Scientist: The target is 4a-hydroxytetrahydrobiopterin dehydratase from Magnoliopsida, possibly one domain of it: MTLPSRLCSRILLTPLARRVWTDHGRAMKEARQSLALLMGLGLIVLAKLPGWNLVNEGGVMKLHRAWKVKTFVKGMEFLQLVADVAEAEGHHPDLHLVGWNNIKIDIWTHAVGGLTENDFILAAKINGLNLHHLLRITPANK

The starting nanobody, numbered sequentially along its chain, is: QVQLQESGGGLVQAGGSLRLSCAASGNISSNQIIGWYRQAPGKEREFVAAIISATFPVYADSVKGRFTISRDNAKNTVYLQMNSLKPEDTAVYYCASISDLYWGQGTQVTVSS

Predicted complex (target, then binder):
Amino acid sequence: MTLPSRLCSRILLTPLARRVWTDHGRAMKEARQSLALLMGLGLIVLAKLPGWNLVNEGGVMKLHRAWKVKTFVKGMEFLQLVADVAEAEGHHPDLHLVGWNNIKIDIWTHAVGGLTENDFILAAKINGLNLHHLLRITPANK
Amino acid sequence: QVQLQESGGGLVQAGGSLRLSCAASGNISSNQIIGWYRQAPGKEREFVAAIISATFPVYADSVKGRFTISRDNAKNTVYLQMNSLKPEDTAVYYCASISDLYWGQGTQVTVSS
């Protein structure tokens, strides 16, 4: 079992973390404490949300996952299943079907400009969907 | 802004148990992700456990099977039950709102051999 290094790199290399490298006492302590919280989020994602990544886009922390589907129509079916879950939860993700067979989903909460409990709950419920029959099969990475 | 207050720390012998509490002085939104971290002398704060919902806890490997995090929304309180304590669990334990990037004041836990 190996932790994905991209998760740690994406979290640790934010512009904010770089800006507080100088030791100004209180500012440096606050930066280290914020970094600890961000790494905790990464560990939560790794432990409970297989396949999802924590990403920072334009200063907004999001949960991100991508899939490759068998066909464009299977991608529409995929997205409809996700839409049904999102409606039932009252929480709506960003849905993308690009390049005819690539699905990308971003989950975040607009009201706070970042992540809340609802984002994690929705990601977990999406993982509980039976989607295997829609996906393009690739060899398992051992 | 929610203020978090930890309690329940103290001195305990190895193998013993403690229960830490994290009480919010304001309304905790059901949207907040609450977690526990700890900091031993000379070390960085490290993740211990977090709870997303009552059925969705997460633990660091070093505490799995010994620590249990739980949430009582009616009391606006998150708990950390710590069993089978070891000297290496000695630290200041901090409650945090991970979504608001806000820490409690910390409570000392000391485990003697």
């Amino acid at each position: 079992m190996t932790l994905p290094s991209r998760l740690c790199s994406r979290i640790l290399l934010t512009p904010l973390a770089r800006r507080v490298w100088t030791d100004h006492g209180r500012a440096m302590k606050e930066a280290r404490q914020s970094l600890a919280l961000l790494m905790g989020l990464g560990l939560i994602v790794l432990a409970k949300l297989p396949g999802w990544n924590l990403v920072n886009e334009g200063g907004v922390m999001k949960l991100h996952r991508a899939w490759k589907v068998k066909t464009f129509v299977k991608g529409m079916e995929f997205l409809q299943l996700v839409a049904d879950v999102a409606e039932a939860e009252g929480h709506h993700p960003d849905l993308h079907l690009v390049g005819w067979n690539n699905i990308k989903i971003d989950i975040w909460t607009h009201a706070v400009g970042g992540l809340t409990e609802n984002d994690f709950i929705l990601a977990a419920k999406i993982n509980g969907l039976n989607l295997h029959h829609l996906l393009r099969i690739t060899p398992a990475n051992k | 802004q929610v203020q978090l207050q930890e309690s329940g720390g103290g001195l305990v012998q190895a193998g013993g148990s403690l229960r830490l509490s994290c009480a919010a002085s304001g309304n905790i939104s059901s949207n907040q992700i609450i977690g526990w971290y700890r900091q031993a002398p000379g070390k960085e704060r490290e993740f211990v456990a977090a709870i997303i919902s009552a059925t969705f806890p997460v633990y660091a490997d070093s505490v799995k099977g010994r620590f249990t995090i739980s949430r009582d929304n009616a009391k606006n309180t998150v708990y950390l039950q710590m069993n089978s304590l070891k000297p290496e669990d000695t630290a200041v334990y901090y409650c945090a709102s991970i979504s608001d990037l806000y820490w409690g004041q910390g409570t000392q836990v000391t485990v003697s051999s």

Colleague: All structures and binding effects here are computed, with designs ranked by a model's assessment of the interface rather than by measurement.

Scientist: What happens with Q32H/V58G/A96V, one mutation in each CDR?

Colleague: It ranks better and becomes the current lead. Binder Q32 has no stable contact, whereas histidine brushes target V112 and T116. V58 rests against target I44 and K48, while glycine only grazes I44, and V96 sits more firmly than alanine on target L37. Elsewhere, binder S99 gains a hydrogen bond to the backbone of target L115, though binder N31, A50 and L101 lose packing. This step alone cannot apportion the credit.

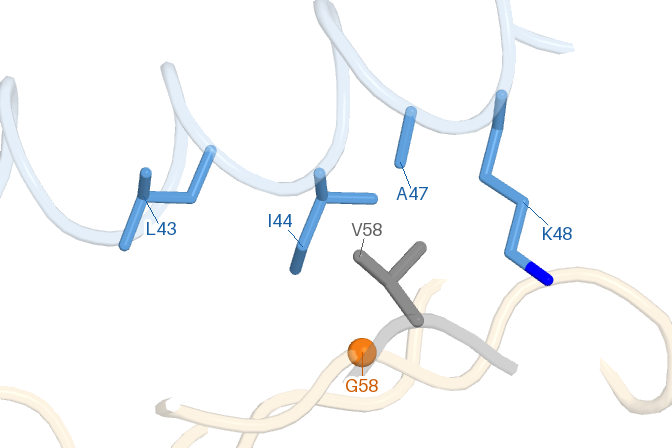
V58G is shown near target I44 and K48, with the old side chain gray, the new one orange and target residues blue. In every panel, a dashed line is a polar contact in that particular model; some don't hold up in repeat predictions, and the text doesn't count them.

Scientist: And I52M, in CDR2?

Colleague: That ranks worse. Isoleucine spans target I44, E117 and F120, but methionine keeps only F120. Both are hydrophobic, so the compact, branched shape probably matters here.

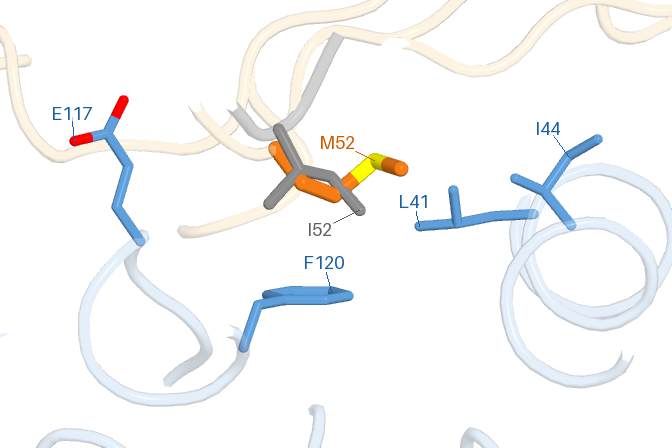
I52M is shown with target L41, I44, E117 and F120.

Scientist: How does F56H/P57F/L101D fare, across CDR2 and CDR3?

Colleague: Far worse, and the model cannot place the binder reliably. In the current lead, F56 lies against target K48, L49 and F120, P57 grazes K48, and L101 skims target L37 and M61. A more polar ring or a charge may suit these largely hydrophobic surfaces poorly, but the mutations cannot be separated.

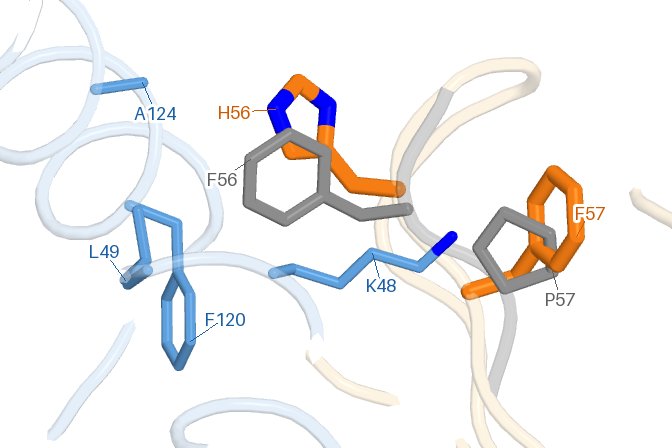
F56H and P57F, laid onto the earlier design's pose, are shown near target K48, L49 and F120.

Scientist: What about S30T/S53M/S99R, which replaces a serine in each CDR?

Colleague: It ranks far worse, with no dependable pose. Binder S30 grazes target E117, S53 rests against it, and S99 bonds to the target's L115 backbone. Larger side chains might crowd these spots, though no single culprit is identifiable.

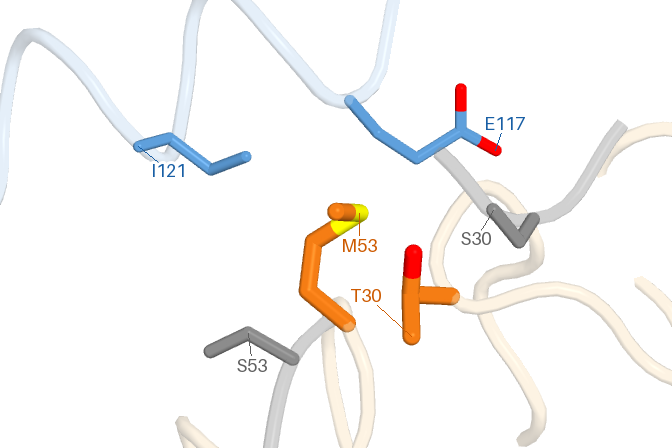
S53M and S30T are shown near target E117 and I121.

Scientist: What does G58T do in CDR2?

Colleague: The design ranks worse. Threonine presses on target I44, which glycine only grazes, and binder A50 and L101 regain packing, but binder F56 loses target L49. A side chain here may shift the loop unfavorably, so extra contact need not help.

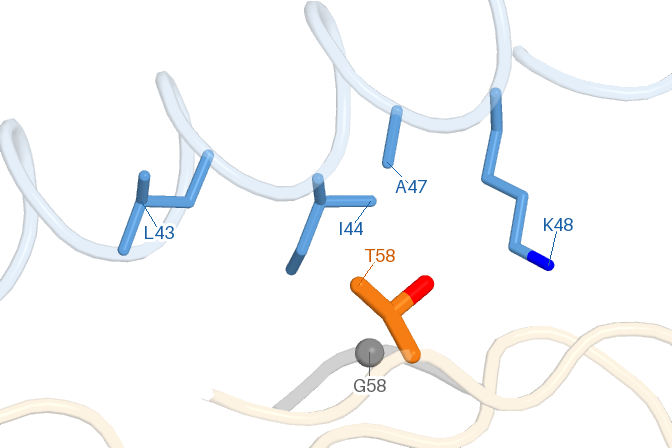
G58T is shown with target L43, I44, A47 and K48.

Scientist: And L101Q, in CDR3?

Colleague: This ranks better and is now the current lead. Leucine only skims target L37 and M61, while glutamine settles against L37 and hydrogen-bonds to the backbone of target G59. Its carbon stem and amide tip seem to suit a place where hydrophobic surface meets exposed backbone, even though binder F47 and V96 lose some packing.

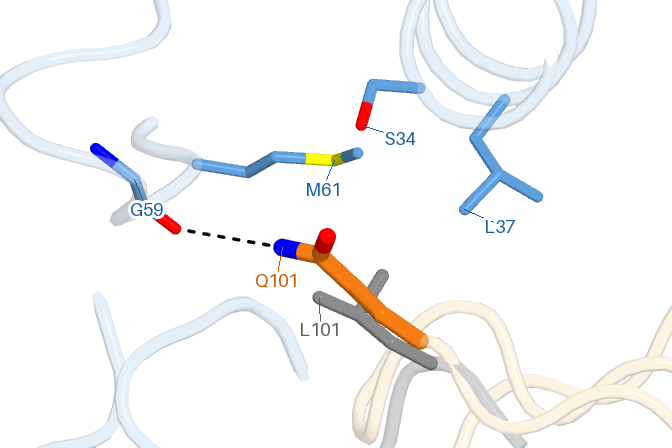
L101Q is shown with target L37, G59 and M61.

Scientist: Where does I33W, in CDR1, land?

Colleague: It ranks far worse, and the binder's placement becomes uncertain. Isoleucine nestles among target L115, T116 and F120, a space that is probably too tight for tryptophan's double ring.

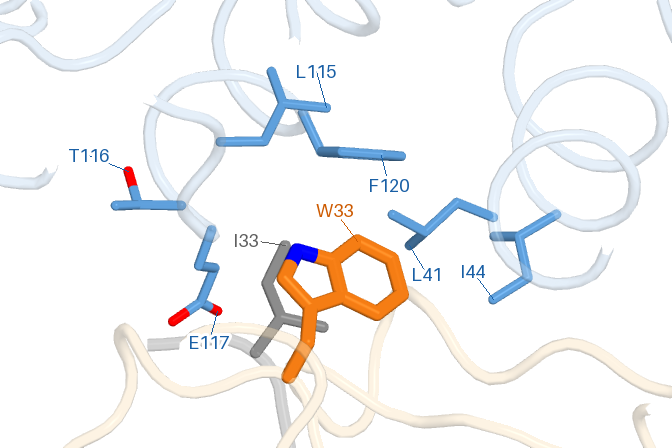
I33W is shown with target L115, T116 and F120.

Scientist: Take I52L/S53T/S99Y, in CDR2 and CDR3.

Colleague: The ranking is far worse, without a trustworthy pose. The mutations disturb I52's fit against target I44, E117 and F120, S53's contact with E117, and S99's bond to target L115. Altered branching or added bulk could be responsible.

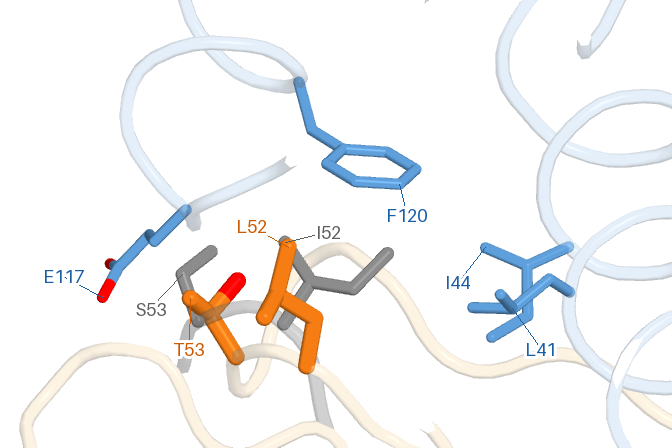
I52L and S53T are shown near target I44, E117 and F120.

Scientist: What if two isoleucines become leucine, I33L/I52L?

Colleague: That ranks worse. L33 keeps isoleucine's partners and adds target E117, but L52 holds only target F120, losing I44 and E117 as methionine does. Binder F56 also loses F120, and framework Y37 loses a hydrogen bond to the backbone of target A36. Shape seems to matter even at equal size, though either mutation could carry the cost.

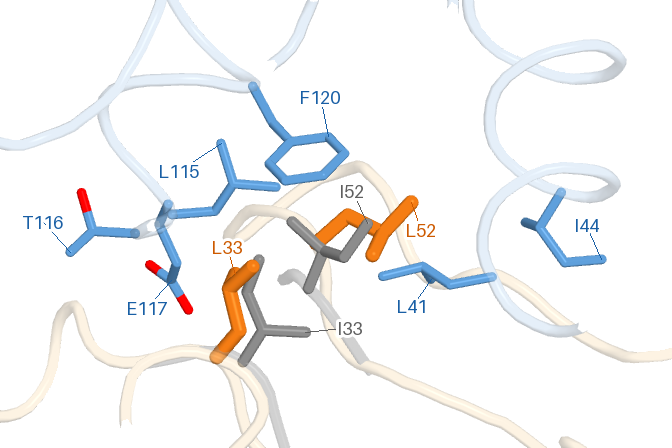
I33L and I52L are shown with target I44, L115, T116, E117 and F120.

Scientist: And glycines in CDR1 and CDR3, H32G/D100G?

Colleague: The pair ranks far worse. In the current lead, H32 leans on target V112 and D100 grazes it, while neither glycine holds a lasting contact. Binder F56 and V96 gain packing elsewhere, but uncovering V112, or making the loops more flexible, may outweigh that.

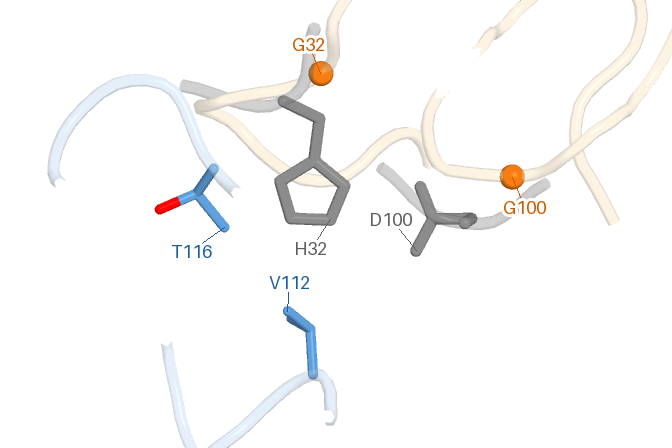
H32G and D100G are shown near target V112 and T116.

Scientist: How about N31I/S99D, in the same two loops?

Colleague: It ranks far worse, and no reliable complex emerges. Binder N31 forms a backbone-to-backbone hydrogen bond with target E117, and S99 bonds to the target's L115 backbone. Isoleucine might distort the first arrangement, or a negative charge upset the second.

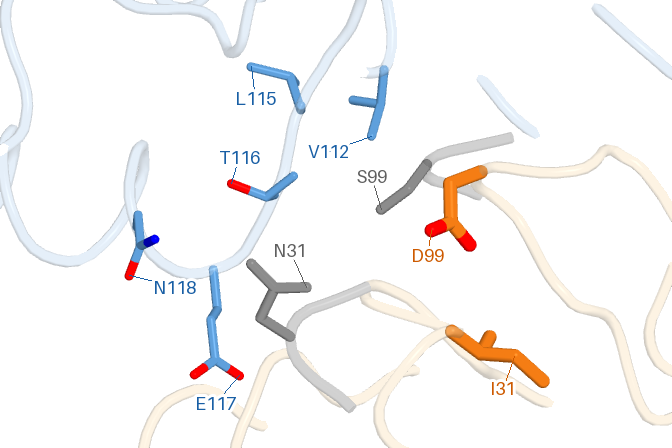
S99D and N31I are shown near target L115, T116 and E117.

Scientist: What comes of I33M?

Colleague: A far worse ranking. Methionine keeps target L115, T116 and F120 and even reaches L41, so the contacts don't explain the drop. Isoleucine's stiffer shape may support the loop better.

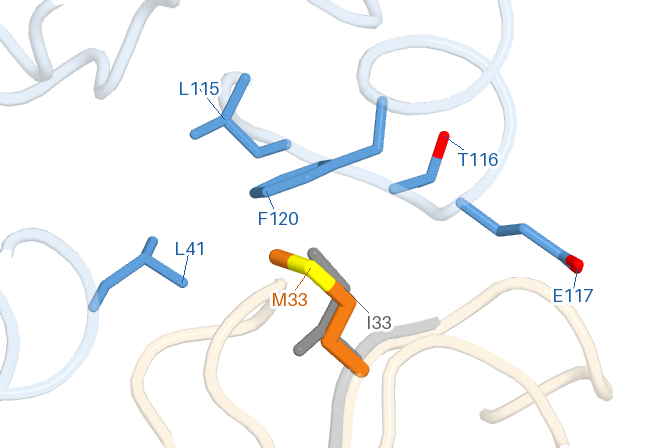
I33M is shown with target L41, L115, T116 and F120.

Scientist: And A50E/F56L/P57F, all in CDR2?

Colleague: That ranks far worse, leaving the pose unresolved. A50 sits just within reach of target I44, where glutamate could be awkward to bury. Leucine offers less surface than F56 for target K48, L49 and F120, and phenylalanine adds bulk where P57 grazes K48. Any of these might contribute.

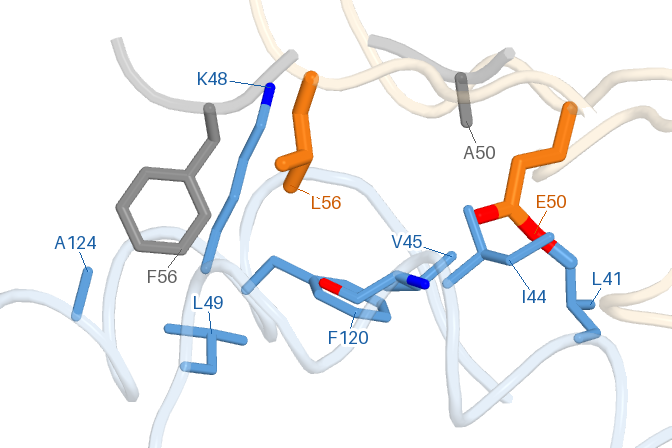
F56L and A50E are shown near target I44, K48, L49 and F120.

Scientist: Staying in CDR2, what does T55S/P57I give?

Colleague: It ranks better and takes over as the current lead. T55 has no persistent contact, while serine brushes target K48. Isoleucine keeps proline's light touch on K48 and also grazes target I44. Framework F47 trades target I44 for L43, and binder I98 gains target L37. These subtle shifts may reflect a loop that settles better without proline, but neither mutation is isolated.

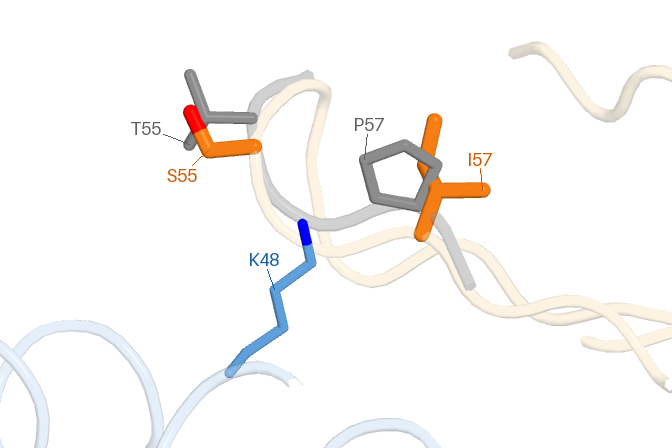
P57I and T55S are shown beside target K48.

Scientist: What does S99R do by itself?

Colleague: It ranks far worse. Arginine lies against target V112 but gives up serine's bond to the L115 backbone. CDR1 changes too: binder N31 loses its bond to target E117, H32 loses V112, and I33 loses target T116. Binder S30 and S53 form new bonds to E117, apparently without compensating. The long side chain probably displaces CDR1.

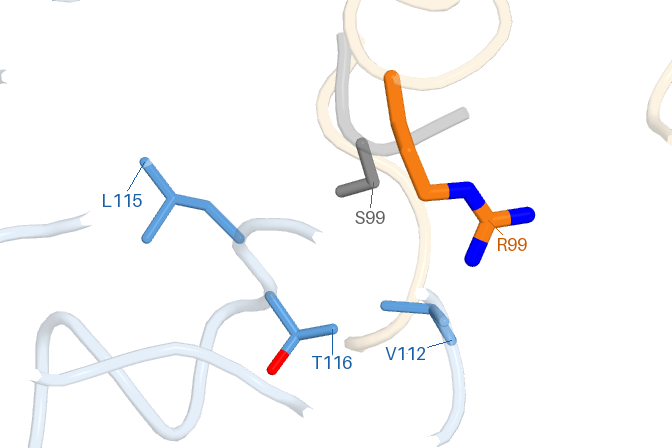
S99R is shown with target V112, L115 and T116.

Scientist: And H32Q, restoring the starting residue?

Colleague: The reversal ranks far worse. Histidine rests on target V112, whereas glutamine only brushes it. This isolates one mutation from the first step and shows that histidine matters in the current lead, perhaps because its flat ring covers valine better than a flexible amide does.

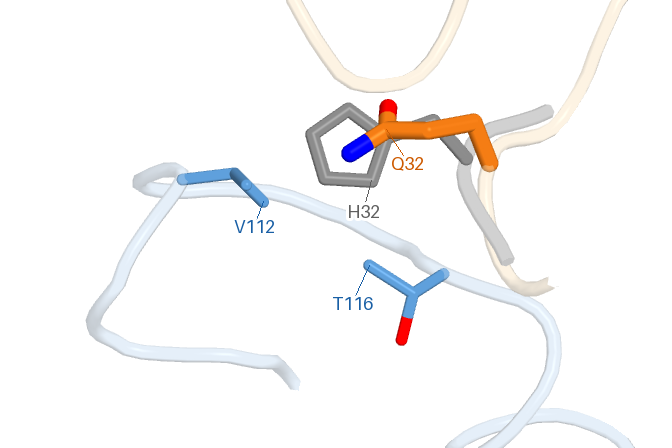
H32Q is shown with target V112 and T116.

Scientist: How does I98L/S99F/Q101Y do, all in CDR3?

Colleague: It ranks far worse. L98 keeps target L37 but trades M61 for L41. Y101 also keeps L37, losing M61 and the bond to target G59. F99 exchanges the L115 bond for contact with target V112, and CDR1 loses the same contacts as with S99R. That suggests bulk at binder position 99 is again disruptive, though the other mutations may contribute.

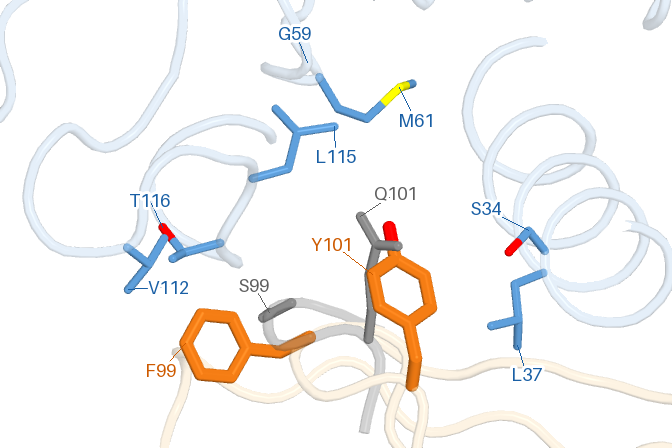
Q101Y and S99F are shown near target L37, G59, M61, V112 and L115.

Scientist: So which design comes out on top?

Colleague: The one carrying Q32H/T55S/P57I/V58G/A96V/L101Q, which ranks far better than the start and has a confidently predicted interface: QVQLQESGGGLVQAGGSLRLSCAASGNISSNHIIGWYRQAPGKEREFVAAIISASFIGYADSVKGRFTISRDNAKNTVYLQMNSLKPEDTAVYYCVSISDQYWGQGTQVTVSS

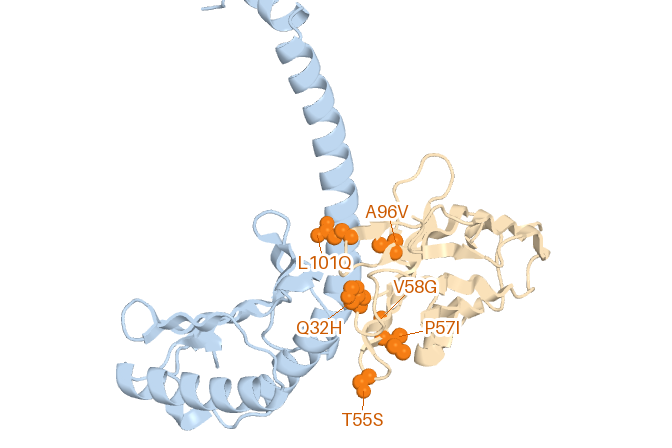
The whole final complex is shown with the target pale blue, the binder pale orange and the side chains that differ from the start as orange spheres.

Scientist: What does this target want from a binder?

Colleague: The predictions favor well-fitted hydrophobic side chains alongside hydrogen bonds to the target's backbone. Binder I33, I52 and F56 surround target F120, with isoleucine preferred at 33 and 52. Binder I98 covers target L37 and M61, and H32 sets a ring against target V112. Binder N31, a small S99 and a neutral, polar Q101 bond to the backbones of target E117, L115 and G59, respectively.

The framework, never mutated here, also takes part: aromatic Y37, F47 and W103 lie along the target helix from Q33 to L43, and binder E44 forms a salt bridge with target R32.

The predictions argue against longer or bulkier residues at binder positions 33 and 99, methionine at 52, threonine in place of G58, and losing H32. At this site, extra contacts often fail to make up for a disturbed fit.